Minibinder design review for an Oceanimonas YceI-like protein

The target is a lipid/polyisoprenoid-binding YceI-like domain-containing protein from Oceanimonas, or possibly one domain of it. Its site combines helices, strands and loops into a hydrophobic surface bordered by charged residues.

Target sequence: MKLKSLLLASACLTSTSALADWQLNNELSRVSFVTVKKESVGEPNHFERVSGTLSDAGRFELTIDLASVESGIPIRNERLEEYLFETGRFPKLTLSADLSGQLEALTQGEDRVIETDATLNLHGTEKTLPIAVLVSHKGNGDLVVSSWKPVIVQQDDFGFTAGIDKLQELAGLPSITRTVPVNFVLSLEKQ

Starting 63-residue minibinder: GDEDVLLYFDDLEELREFLRGADFALYFFEFESDEDEDRAEETFLKYSEAYLRLAAREAAAAQ

The structures and binding effects described here, however plausible, are computed predictions and not measurements. Replacements are always in the binder, and each mutant is built on and compared with the reference, meaning the best design so far.

The first mutant pairs Y8F with E37Q. Y8 touches target L170 and makes a backbone hydrogen bond with target K166, while E37 forms a salt bridge with target K37. The mutant is predicted to bind more weakly than the reference. It has no reliable pose, but neutral glutamine cannot keep the salt bridge, which may contribute.

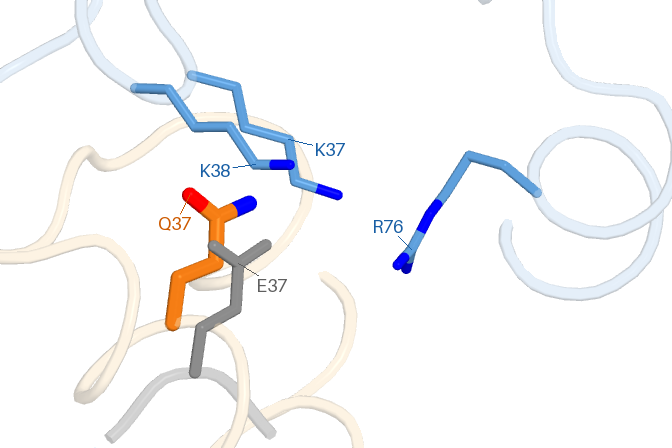
E37Q is shown with the old side chain in gray, the new one in orange and target K37, K38 and R76 in blue. These views use one predicted model apiece and draw its polar contacts as dashes; the description keeps to bonds found in a majority of the models.

F24M, R39Y and L45I come together. F24 nestles among target L84, Q155, F160, I164 and V180, R39 hydrogen-bonds to the backbone of target A171 and G172, and L45 grazes target R79. With these replacements, predicted binding would be severely compromised. The binder cannot be placed with confidence, and losing a well-enclosed ring is one possible cause.

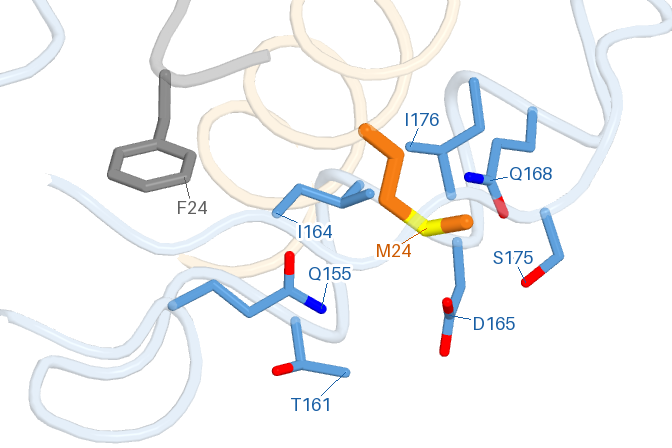
F24M is laid onto the earlier design's pose, with target Q155, I164 and I176.

E17R reverses the charge of a second-helix residue that only brushes target G163. This mutant is computed to engage the target less strongly than the reference. Its pose is uncertain, and so slight a contact does not explain the loss.

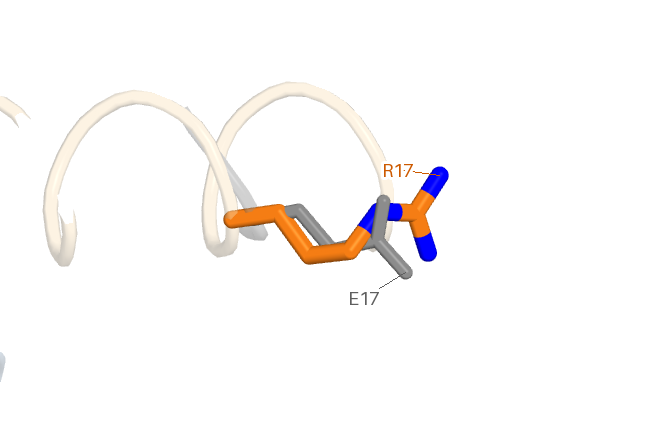
E17R is shown with no target residue close enough to be drawn.

D23M replaces an aspartate that lies against target R79, Y83 and L84 and hydrogen-bonds to that leucine's backbone. In silico, it looks like an upgrade. Methionine keeps these neighbors without the hydrogen bond, suggesting that a flexible nonpolar chain suits the patch better than a partly buried charge. D23M is carried forward.

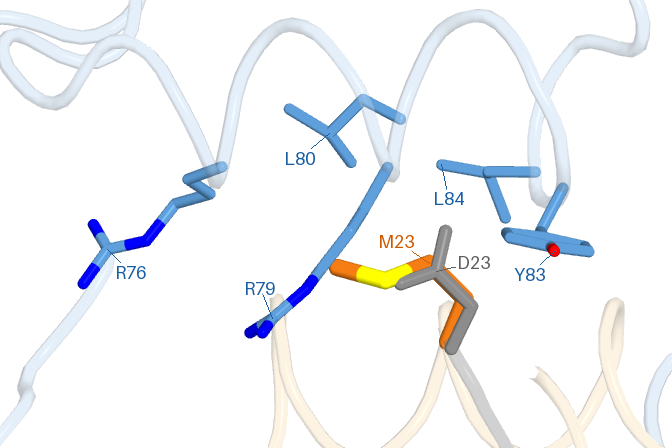
D23M is shown with target R79, L80, Y83 and L84.

M23F puts a ring against the same target residues, and L52K alters a third-helix leucine that skims target Y83. The mutant is expected to bind less avidly than the reference. F23 also reaches target L80, but binder E41 loses its salt bridge with target R79. The rigid ring may disturb that arginine, although L52K could share responsibility.

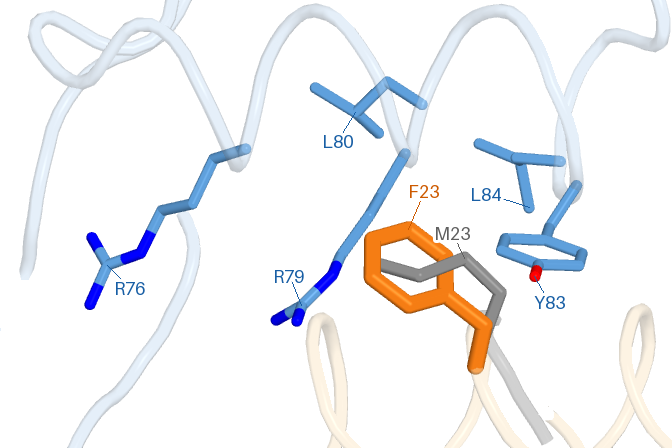
M23F is shown with target R79, L80, Y83 and L84.

F24L shrinks the side chain in the pocket around target F160, and Y47S removes a ring resting on target L170. Predicted binding is weaker than for the reference. L24 no longer reaches target I164 or V180, and S47 makes no lasting contact, so reduced hydrophobic packing at either position is a likely cause.

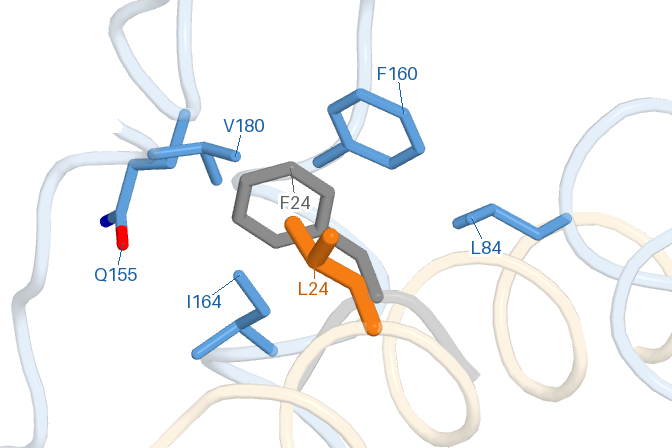
F24L is shown with target L84, Q155, F160, I164 and V180.

Another mutant combines Y8A, R20D and Y27L. Y8 touches target L170, and Y27 meets target T35, R76 and L80. R20 lies along target Y83, L84, H123 and F160, hydrogen-bonding to the backbone of target F158 and G159. If these replacements were made, predicted binding would be about unchanged, so the reference stays. The pose shifts, with D20 forming a salt bridge to target R89 and L27 touching target V69 and L80. New contacts may offset the lost ones.

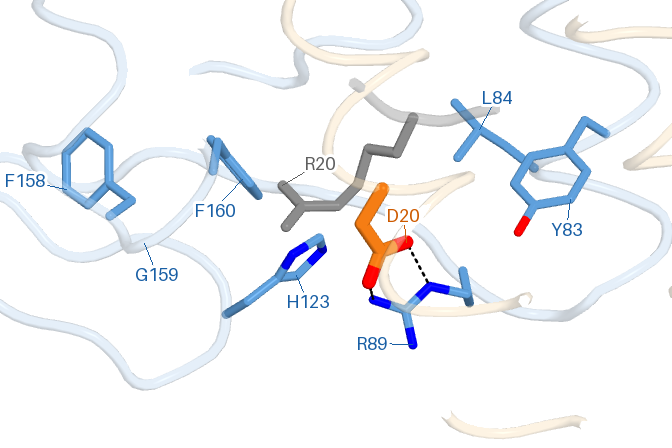
R20D is shown with target Y83, L84, R89, H123 and F160.

F29G removes a loop side chain lying against target I164, I176 and R178, while Y47F takes the hydroxyl off the ring on target L170. The modelled mutant engages the target more strongly than the reference. G29 makes little contact and F47 stays on target L170, while binder F24, Y27 and F31 gain target R178, S71 and I176, respectively. Glycine may let the loop settle and bring neighboring rings closer, though its effect is not isolated. Both replacements are kept.

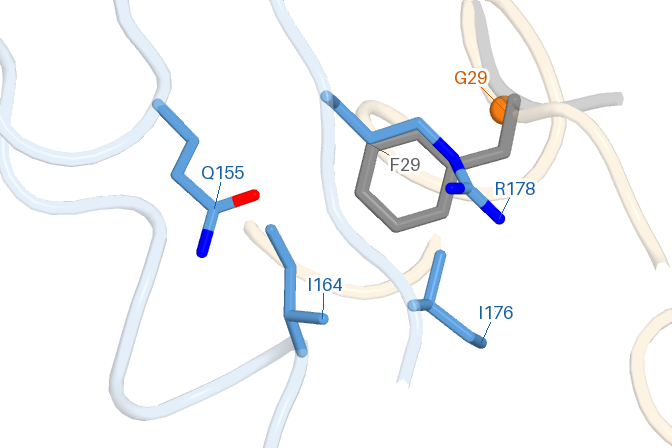
F29G is shown with target Q155, I164, I176 and R178.

L7E and L19H replace two leucines, the first without a stable target contact and the second against target Y83. Computationally, the pair looks like an improvement. H19 keeps that contact and E7 stays off the interface, while binder Y8 gains a backbone hydrogen bond and binder E14 a salt bridge, both with target K166. The benefit may therefore be indirect. Both replacements join the reference.

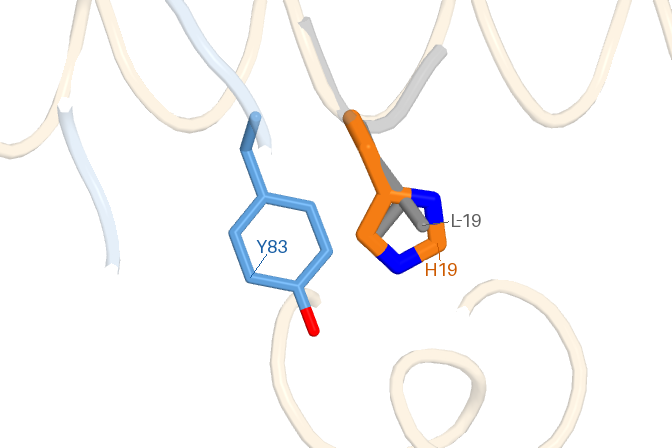
L19H is shown with target Y83.

R16E, G21F and A22Y all fall in the second helix. R16 forms a salt bridge with target E86, G21 grazes target F160, G163 and I164, and A22 touches target L167. The mutant is expected to bind far less avidly than the reference. No dependable pose emerges. Large rings may not fit where the helix runs close to the target, and E16 could repel target E86.

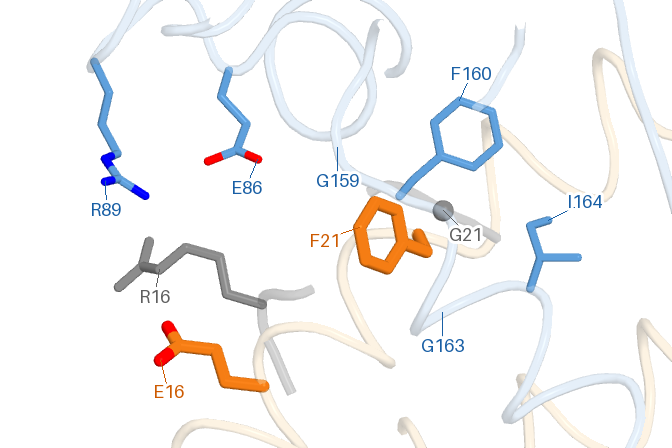
G21F and R16E are shown with target E86, R89, F160, G163 and I164.

E17I is paired with Y27P. E17 brushes target A162 and G163, whereas Y27 contacts target F33, T35, S71, R76 and L80 and hydrogen-bonds to target N45. This binder is predicted to bind far more weakly than the reference. Its placement is unresolved, but proline removes a well-connected ring and may also distort the end of the helix.

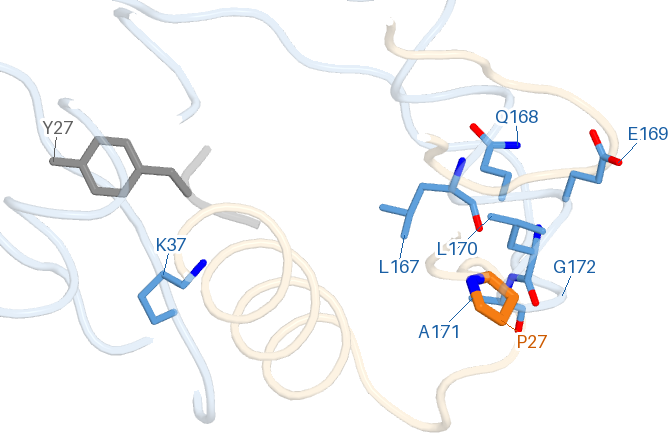
Y27P is laid onto the earlier design's pose, with target K37, L167 and L170.

F24H changes the ring in the pocket around target F160, and L52F replaces a leucine now against target E82 and Y83. With both made, predicted binding would be compromised. H24 hydrogen-bonds to target Q155 but loses target I164, R178 and V180, and F52 keeps only target Y83. The polar bond probably does not repay the lost packing.

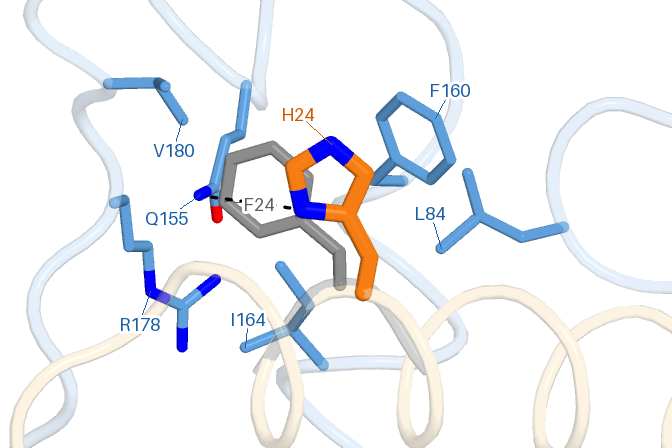
F24H is shown with target Q155, F160, I164, R178 and V180.

L52R alone replaces that leucine beside target E82 and Y83. The mutant is computed to engage the target about as strongly as the reference and is not kept. Arginine touches target E82 and hydrogen-bonds to target Y83, apparently an even trade.

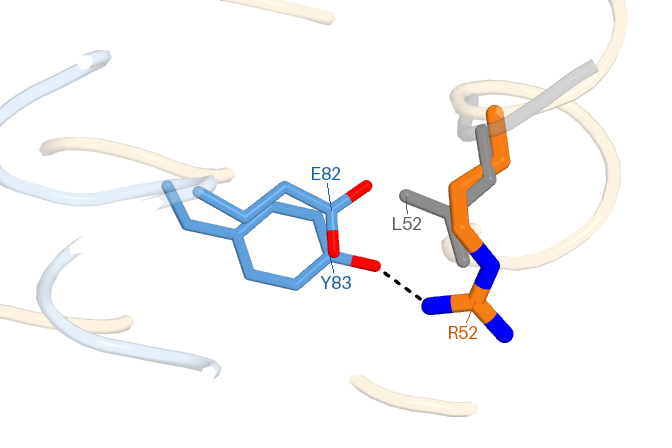
L52R is shown with target E82 and Y83.

F24M returns in the pocket, now with L26Y at a residue making a backbone hydrogen bond with target K37. In silico, this looks like a major downgrade. There is no trustworthy pose, but both mutants containing M24 fare very poorly, suggesting that methionine cannot stand in for the ring.

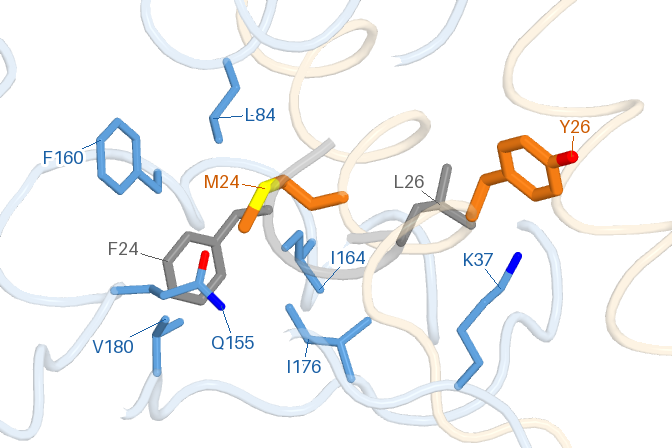
F24M and L26Y are shown with target K37, L84, F160, I164 and V180.

E17D, A22L and A25L shorten an acid and enlarge two alanines. E17 skims target A162 and G163, A22 meets target L167, and A25 lightly contacts target I164, L167, I176 and R178. The mutant is expected to bind much less avidly than the reference. D17 touches target A162, L22 keeps target L167, and L25 presses on target I164 and I176. However, binder E32 loses target P174, and binder R39 loses its hydrogen bond to target G172, so the leucines may wedge the binder away from that loop.

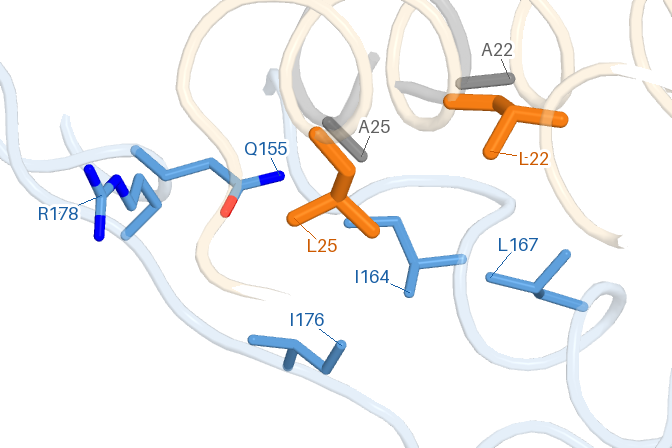
A25L and A22L are shown with target I164, L167, I176 and R178.

R16T and F44K replace the arginine paired with target E86 and a ring lying on target Y83. Predicted binding is far weaker than for the reference. T16 has no persistent contact, K44 only grazes target L167, and binder E41 loses its salt bridge with target R79. Lost charge pairing and aromatic packing could both contribute.

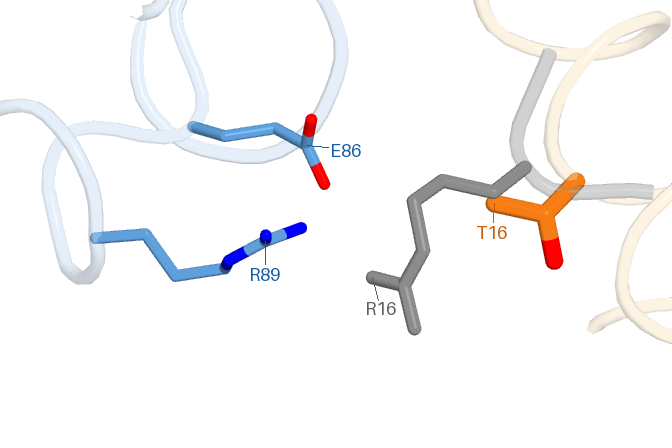
R16T is shown with target E86 and R89.

L6E, A22T and E37D affect one helix each. L6 has no stable target contact, A22 touches target L167, and E37 pairs with target K37 while touching target K38. With these replacements, predicted binding would improve. E6 remains off the interface, T22 keeps target L167, and D37 holds the salt bridge while lying against both lysines. Binder A25 and Y27 gain backbone hydrogen bonds with target R178 and V36, respectively. Small size changes may seat the binder better, though no single replacement can be credited. All three are kept.

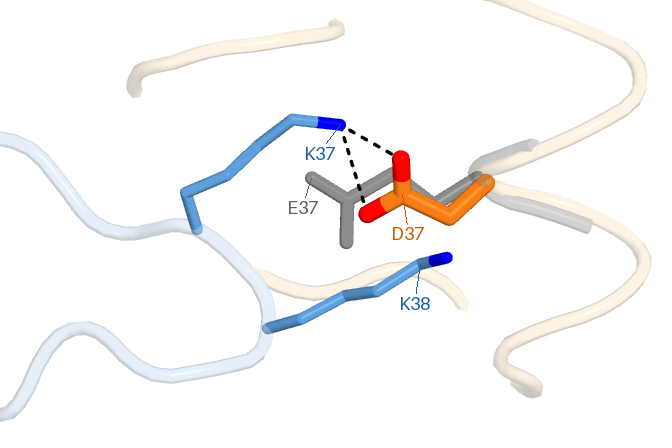
E37D is shown with target K37 and K38.

This mutant is the best design overall and is predicted to bind far better than the start. It carries L6E, L7E, L19H, A22T, D23M, F29G, E37D and Y47F.

Final sequence: GDEDVEEYFDDLEELREFHRGTMFALYFGEFESDEDDDRAEETFLKFSEAYLRLAAREAAAAQ

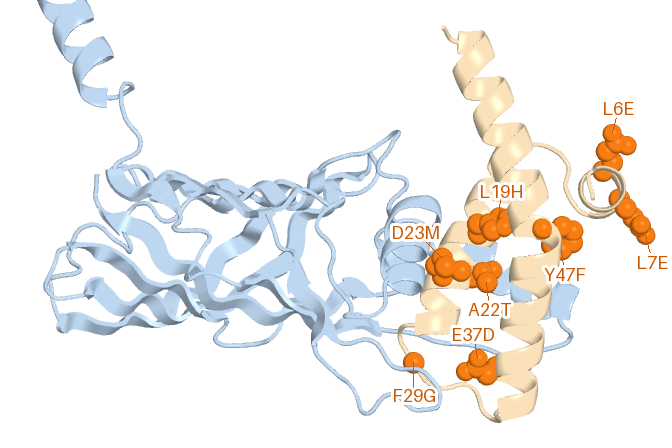
The final complex is shown with the target in pale blue, the binder in pale orange and side chains that differ from the start as orange spheres.

The predictions favor a binder with a hydrophobic center: F24 in the pocket of target L84, F160 and V180, M23 against target R79, Y83 and L84, and aromatic Y27 and F28 near target T35. Binder F44 covers target Y83, while binder F18 and F47 cover target L170. Around this center they favor complementary charges, with binder E14 facing target K166, binder R16 facing target E86, and acids at binder positions 37, 38 and 41 facing target K37, K38 and R79. Glycine suits binder position 29, and position 52 accepts leucine or arginine.

Most replacements come in groups, so the cautions are largely inferences. In the binder, the predictions disfavor smaller or more polar substitutes for F24, bulky side chains at 21, 22 and 25, proline at 27, arginine at 17, and giving up R16 and F44 together.